Researcher: The target is a DsrE family protein from a Nitrospirota bacterium: MAAYLILISSAPDTKNFNRVFYTAGSLREDKNDVSLFFIQDGVRAAIDSDWPTKRELDKLINSGVKCYALDEDLRLRGFEKSILLSEIIPAGYNELVELMAAEGVSTLGAF

The starting nanobody, numbered sequentially along its chain: QVQLQESGGGLVQAGGSLRLSCAASGTTLFGRNAGWYRQAPGKERELVAGITHNGKTNYADSVKGRFTISRDNAKNTVYLQMNSLKPEDTAVYYCAVEKSPFSSRPFDYLYWGQGTQVTVSS

A model of the two together, with the target as the first chain:
């Protein structure tokens, strides 16, 4: 059992973004702890809008995957006023560094 | 050293209200599920209310509609608002917080507070 923090910088429904579902799903099937942290264009996953493979993200969240989006990148892309999905927590650089530096975590990415 | 410090307990008349606070130090609440448990004399400790890292809540059937759990990550504090208290709510109330911010299994490994007594008189 290990902990993984997966960084995702590509936008939803891109090839690299969609690979996250296989990687995170497989790690969860093996009983590992998995968190997703969306950065750069990946923060678009936190916006409350329809996108084709959102249900695959919902499956991961329902399996216990914790999800975050970098608040700086949300702000830089003008999403401060956007309605965010409640399952995805905006977080700052300090929180990202705390997670990456935590004992026993492997950081994977960026997809 | 991680510490969870409960406060706000005491003696209250039936029908009254109390608000419990749990201040965490030595760790952050960020990323961690948290909850309130209680234990009456001669009984096993039971979950009263839980709150996930992203704010979703769950309650024991015996307290639904009367108790409200909340969290304030900026103050590193978890709260339990207890309204319409009954003598059956008399117990020691314990705050609990997940040891890891990564756990995909809710409430699996927990830090515990020392507890605060709530006594509801009729």
């Amino acid at each position: 059992m290990a902990a993984y923090l997966i960084l995702i910088s590509s936008a939803p429904d891109t090839k690299n973004f969609n690979r996250v579902f296989y990687t995170a799903g497989s790690l969860r099937e093996d009983k590992n702890d998995v968190s997703l942290f969306f950065i750069q264009d990946g923060v678009r996953a936190a916006i409350d809008s329809d996108w084709p493979t959102k249900r695959e993200l919902d499956k991961l969240i329902n399996s216990g995957v914790k999800c975050y989006a970098l608040d700086e990148d949300l702000r830089l892309r003008g999403f401060e006023k956007s309605i965010l999905l409640s399952e995805i927590i905006p977080a700052g650089y300090n929180e990202l560094v705390e997670l990456m530096a935590a004992e026993g975590v492997s950081t994977l990415g960026a997809f | 050293q991680v510490q969870l410090q409960e406060s706000g307990g005491g003696l209250v008349q039936a029908g009254g209200s109390l608000r419990l606070s749990c201040a965490a130090s030595g760790t952050t609440l960020f990323g961690r599920n948290a909850g309130w448990y209680r234990q009456a004399p001669g009984k096993e400790r039971e979950l009263v209310a839980g709150i996930t890292h992203n704010g979703k809540t769950n309650y024991a059937d015996s307290v639904k509609g009367r108790f409200t759990i909340s969290r304030d990550n900026a103050k590193n504090t978890v709260y339990l608002q207890m309204n319409s208290l009954k003598p059956e709510d008399t117990a020691v109330y314990y705050c609990a917080v997940e040891k890891s911010p990564f756990s995909s299994r809710p409430f699996d490994y927990l830090y515990w507070g020392q507890g605060t007594q709530v006594t509801v008189s009729s």

Modeller: All structures and binding effects here, however plausible, are computed predictions rather than measurements.

Researcher: Take binder mutations F to E at position 30 and E to V at 98. F30, in CDR1, rests on target Y68, A91, E95 and L99; E98, in CDR3, forms a salt bridge with target K66. Would this variant beat the starting design, our first reference?

Modeller: It is predicted to fall far short, with no reliable pose. Burying a carboxylate near target E95 while removing a salt bridge is probably costly.

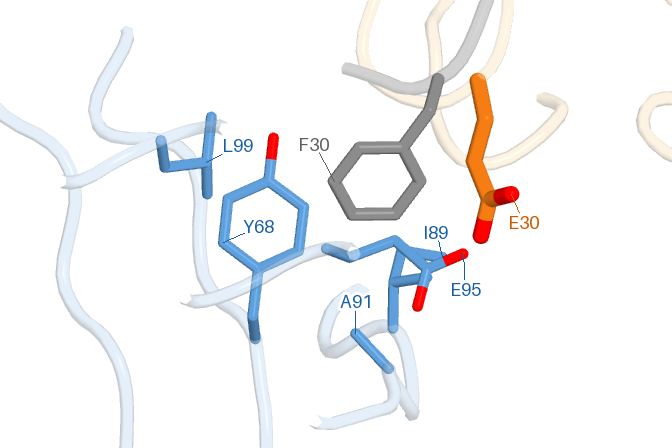
F30E overlaid on the earlier pose near target Y68, E95 and L99, with the old side chain gray, the new orange and target residues blue. Here and below, any dashes link polar atoms that lie close in one sampled model; only those that persist from model to model count as bonds in the text.

Researcher: Categorise F to V at 30 with S to A at 104. S104 touches target R28 and hydrogen-bonds with D33, V34 and G64.

Modeller: Strongly affinity-reducing, by prediction, with no dependable placement. Valine may be too short to cover the phenylalanine's patch, and alanine lacks serine's hydroxyl.

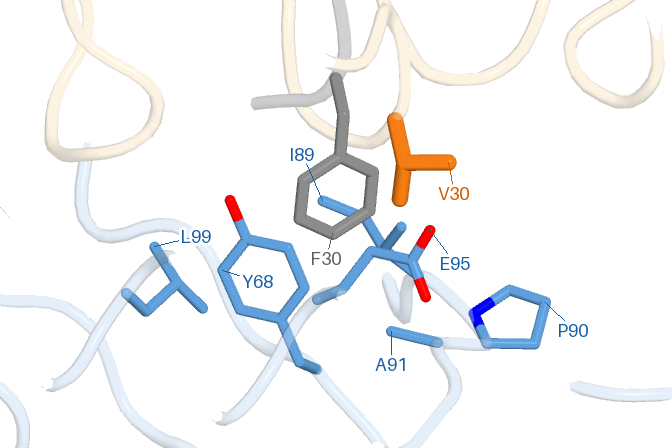
F30V beside target Y68, A91, E95 and L99.

Researcher: What is your estimate for N to G at 54 with S to T at 100? N54, in CDR2, bonds to the target's S86 backbone and touches I89; S100 grazes K66.

Modeller: Binding is about preserved, by this estimate, so the reference stays. G54 only brushes target S86. T100's backbone bonds to K66, while P101 and S103 lose their bonds to it. Gains and losses may cancel.

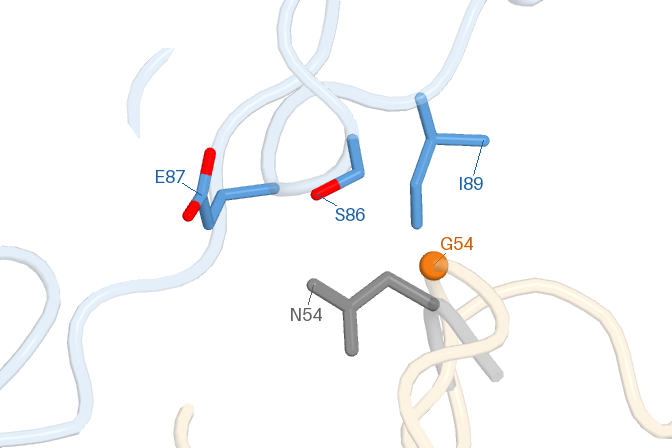
N54G beside target S86, E87 and I89.

Researcher: Do N to W at 33, N to I at 54 and E to Y at 98 impair binding? Binder N33 skims target K66, N54 meets S86 and I89, and E98 pairs with K66.

Modeller: Yes, predicted binding is impaired. I54 keeps target I89, but neither aromatic finds a steady partner. The K66 salt bridge goes, as does binder K56's with target E87, which may explain the decline.

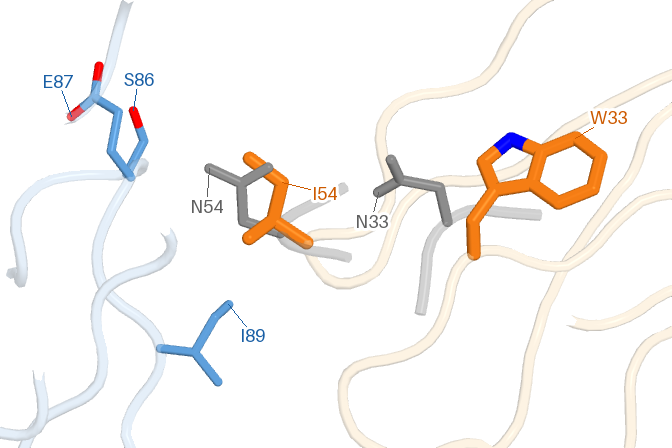
N54I, from the variant with N33W, near target S86, E87 and I89.

Researcher: Is F to K at 30, N to L at 54 and F to M at 102 predicted to be better? F30 and N54 sit as before; F102 nestles against target A3, L99, A102 and V105.

Modeller: No, predicted far worse, without a convincing pose. Both rings give way to flexible chains, one charged, which probably suit these largely nonpolar patches poorly.

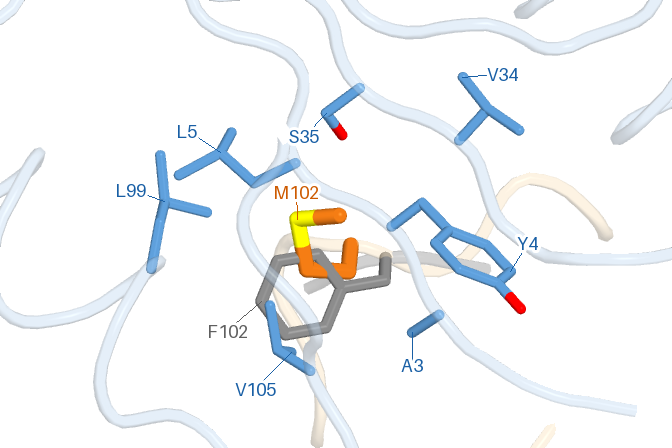
F102M among target A3, S35, L99 and V105.

Researcher: Would ordering N to H at 54 with S to T at 104 give me a better binder? N54 contacts target S86 and I89; S104 meets R28, D33, V34 and G64.

Modeller: Yes, a better binder is predicted, and it becomes the reference. H54 lies against target E87 and I89, although K56 loses its salt bridge. T104 hydrogen-bonds to R28 and D33 and packs against both and G64. Threonine keeps a hydroxyl while adding bulk, but either mutation could be responsible.

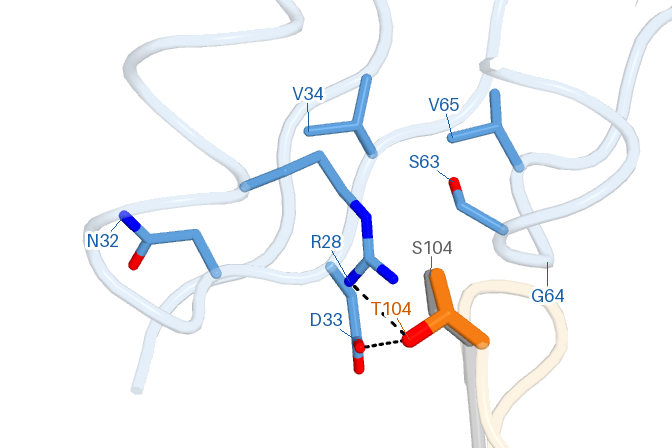
S104T beside target R28, D33 and G64.

Researcher: Consider R to G at 32, P to D at 101, F to I at 102 and S to N at 103. R32 grazes target K66, the P101 and S103 backbones bond to it, and P101 and F102 touch L99. Would that beat the reference?

Modeller: Probably not; it is predicted to fall far short, and its position is unresolved. Losing proline's rigidity and putting charge beside target L99 could unsettle CDR3.

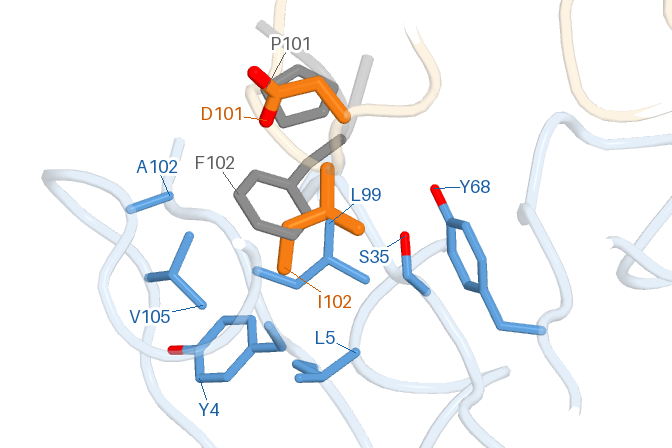
F102I and P101D near target Y68, L99 and V105.

Researcher: Categorise G to N at 31, F to Y at 102, S to I at 103 and T back to S at 104. The G31 and S103 backbones bond to target K66, F102 occupies the L99 and V105 patch, and T104 bonds to R28 and D33.

Modeller: Affinity-enhancing, as modelled, so all four carry forward. N31 keeps the bond to target K66, adds one to Y68 and touches I89. Y102 packs against S35, L99 and V105 and bonds to the K66 and L99 backbones. I103 covers R28, D33, G64 and V65, while S104 pairs backbones with G64. F30 shifts toward I89, leaving Y68, A91 and L99. Combining packing with new hydrogen bonds plausibly helps, though no mutation is isolated.

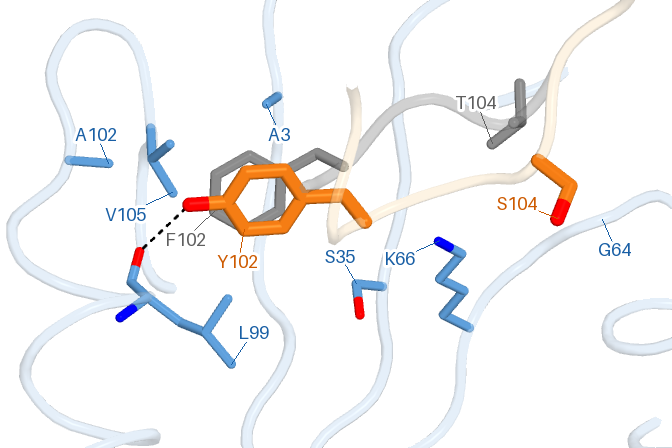
F102Y and T104S near target G64, K66, L99 and V105.

Researcher: Would P to T at 101, Y to R at 102 and R to T at 105 strengthen, weaken or preserve binding? P101 bonds to target Y68 through its backbone, Y102 covers L99 and V105, and R105 touches M1 and pairs with D33.

Modeller: They weaken it greatly, by this estimate, leaving no trustworthy pose. Likely causes include a looser loop, charge in a nonpolar patch and the missing salt bridge.

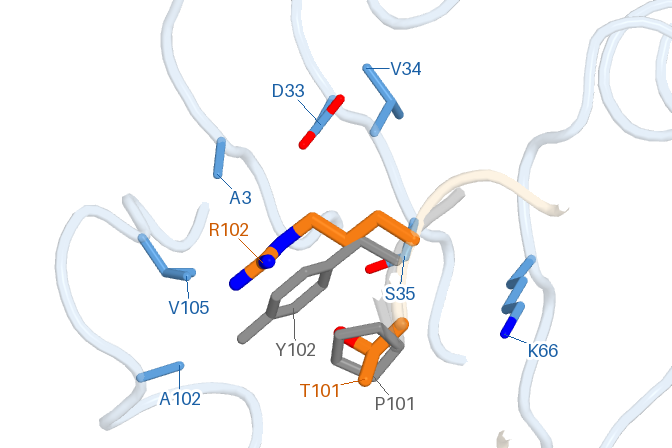
Y102R and P101T near target S35, K66 and V105.

Researcher: Do H to Y at 53, Y to L at 109 and L to P at 110 impair binding? H53 rests on target E87 and I89; the other two make no lasting contact.

Modeller: No, predicted binding improves, giving a new reference with all three. Y53 keeps those contacts, reaches target K66 and hydrogen-bonds to E87's backbone; S104 stops packing against G64. The longer, hydroxyl-bearing ring is a plausible cause, though L109 and P110, still without steady contacts, might help shape CDR3.

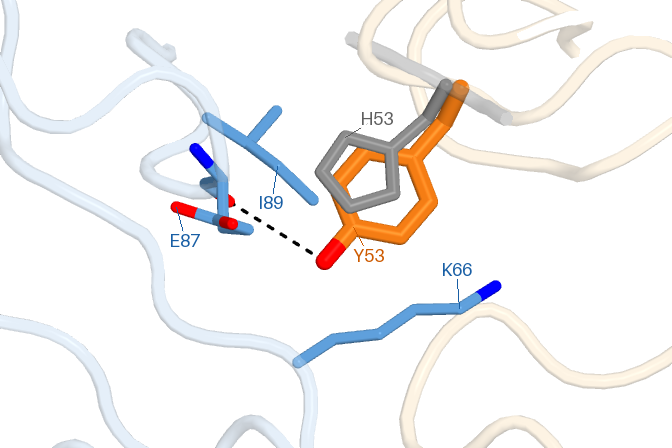
H53Y beside target K66, E87 and I89.

Researcher: Is R to G at 32, E to N at 98 and S to Q at 100 predicted to be better? All meet target K66: R32 lightly, E98 by salt bridge and S100 through its backbone.

Modeller: No, predicted much worse, with no settled pose. Neutral asparagine cannot replace the charge pairing, and glycine may loosen CDR1.

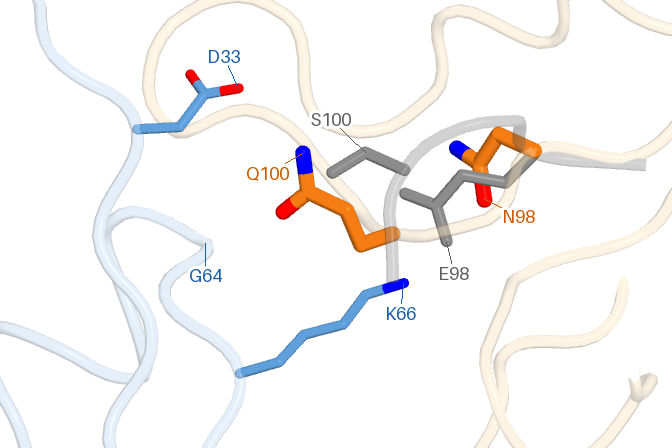
S100Q and E98N overlaid on the earlier pose near target D33, G64 and K66.

Researcher: Would ordering H to R at 54 with Y to I at 102 get me a better binder? H54 touches target S86 and E87; Y102 contacts A3, S35, K66, L99 and V105.

Modeller: No, a worse one is expected. R54 keeps the same neighbours without gaining a salt bridge. I102 retains the backbone bond to target K66 but shifts toward D33 and V34, losing A3 and L99. Y53 also loses E87. Isoleucine probably cannot match tyrosine's reach, and it lacks the hydroxyl.

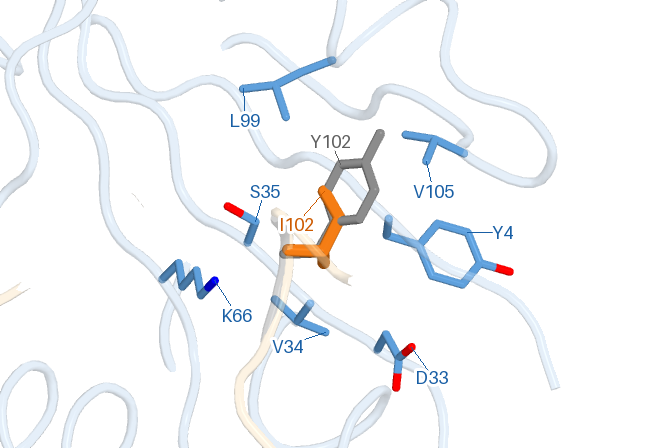
Y102I among target V34, S35, L99 and V105.

Researcher: Suppose N to Y at 31, Y to N at 53 and Y to F at 102 were built. These residues hydrogen-bond to target Y68, E87 and L99, respectively. Would the variant beat the reference?

Modeller: It is predicted to fall well short, with no credible placement. Phenylalanine at 102 is accommodated in the starting design, so crowding at 31 or lost packing at 53 may matter more.

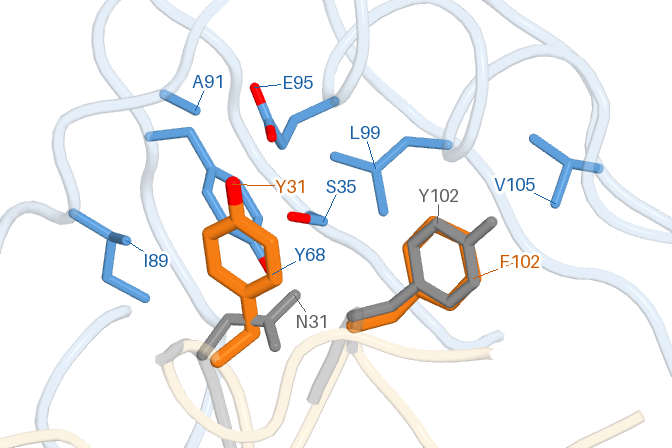
Y102F and N31Y near target Y68, I89 and L99.

Researcher: Categorise F to L at 30, Y to F at both 53 and 102, and S to G at 104. F30 touches target I89 and E95, the tyrosines bond to the E87 and L99 backbones, and S104 pairs with G64.

Modeller: Sharply affinity-reducing, by prediction, and the pose is uncertain. The mutations look mild, but stripping hydroxyls, shrinking F30 and loosening CDR3 may add up.

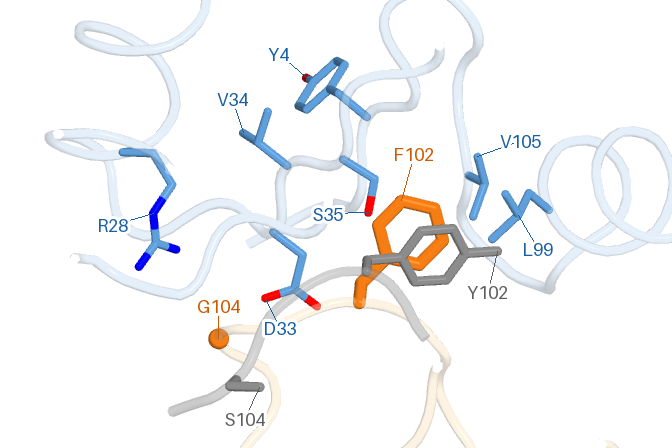
Y102F and S104G near target R28, D33, L99 and V105.

Researcher: What do you estimate for N to P at 31, E to R at 98, Y to L at 102 and S to P at 104? N31, E98 and Y102 all engage target K66, and S104 bonds to G64.

Modeller: Much weaker binding, by this estimate, with no firm pose. Proline cannot donate a backbone hydrogen bond, and arginine would probably repel target K66.

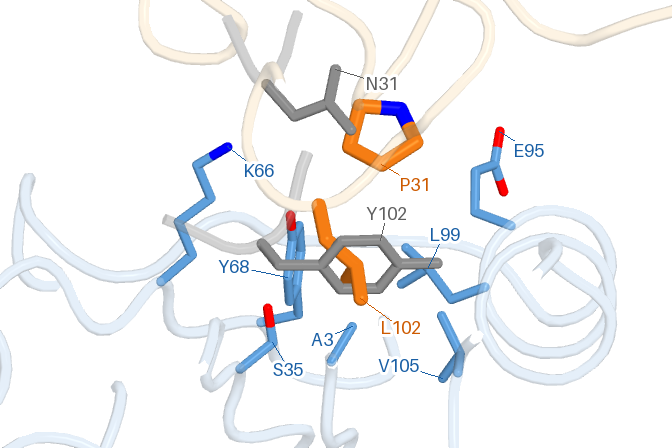
Y102L and N31P near target K66, Y68 and L99.

Researcher: Do Y to R at 53, S to I at 100, P to V at 101 and Y to R at 102 impair binding? Y53 spans target K66, E87 and I89, S100 bonds to K66, and P101 and Y102 touch L99.

Modeller: Yes, severely in the prediction, which yields no reliable arrangement. Arginines replacing rings near target K66 could bring repulsion and poorer packing.

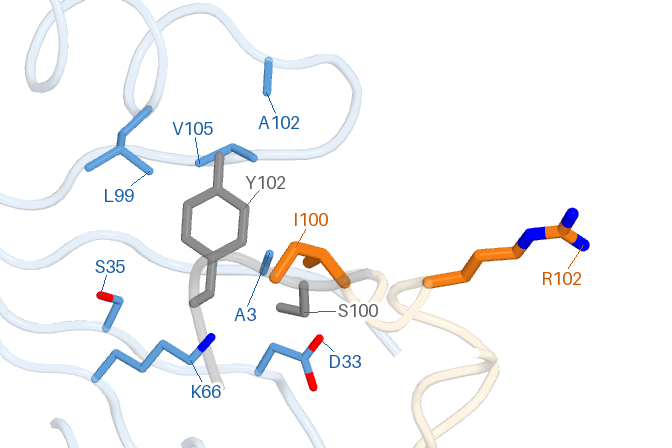
Y102R and S100I overlaid on the earlier pose near target K66, L99 and V105.

Researcher: Is Y to N at 53, I to S at 103 and D to E at 108 predicted to be better? Y53 covers target K66, E87 and I89, I103 covers R28, D33, G64 and V65, and D108 has no steady partner.

Modeller: No, predicted far worse, with no clear pose. Serine at 103 is tolerated in earlier references, so asparagine at 53, or the combined loss of bulk, is the likelier cause.

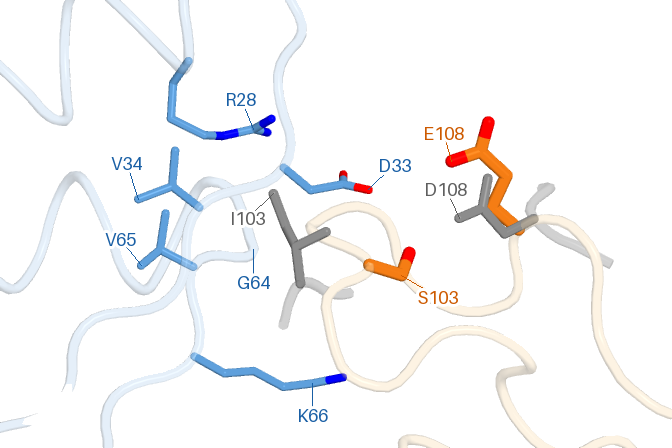
I103S and D108E, with target R28, D33, G64 and V65 drawn.

Researcher: Which design comes out best overall?

Modeller: The reference carrying N31, Y53, H54, Y102, I103, L109 and P110 is predicted to bind far better than the start, with a confidently modelled interface: QVQLQESGGGLVQAGGSLRLSCAASGTTLFNRNAGWYRQAPGKERELVAGITYHGKTNYADSVKGRFTISRDNAKNTVYLQMNSLKPEDTAVYYCAVEKSPYISRPFDLPYWGQGTQVTVSS

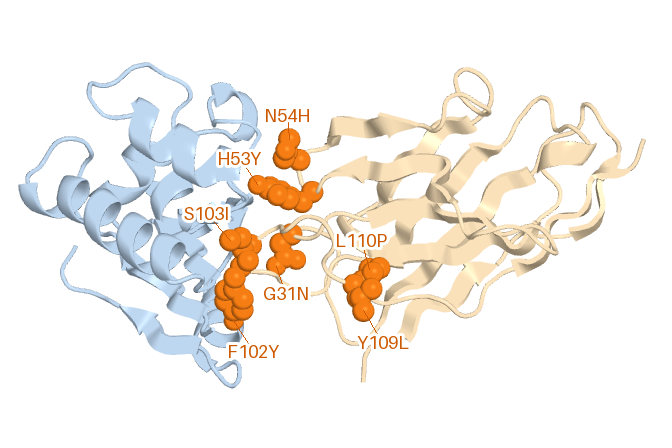
The final complex, target pale blue and binder pale orange, with side chains differing from the start as orange spheres.

Researcher: What does this target want from a binder?

Modeller: The predictions favor surrounding target K66 with an acid at binder 98 and backbone hydrogen bonds from 31, 100 and 102. They favor phenylalanine at 30 against target I89 and E95, asparagine at 31 bonding to Y68, tyrosine at 53 and histidine at 54 beside E87, and proline at 101 with tyrosine at 102 against L99. Near target G64 and D33, they favor isoleucine at 103, a small hydroxyl-bearing residue at 104 and arginine at 105.

They disfavor charged or smaller replacements for the rings at 30, 53 and 102, losing the acid at 98, and proline at 31 or 104. Because the mutations come in groups, these preferences remain inferences.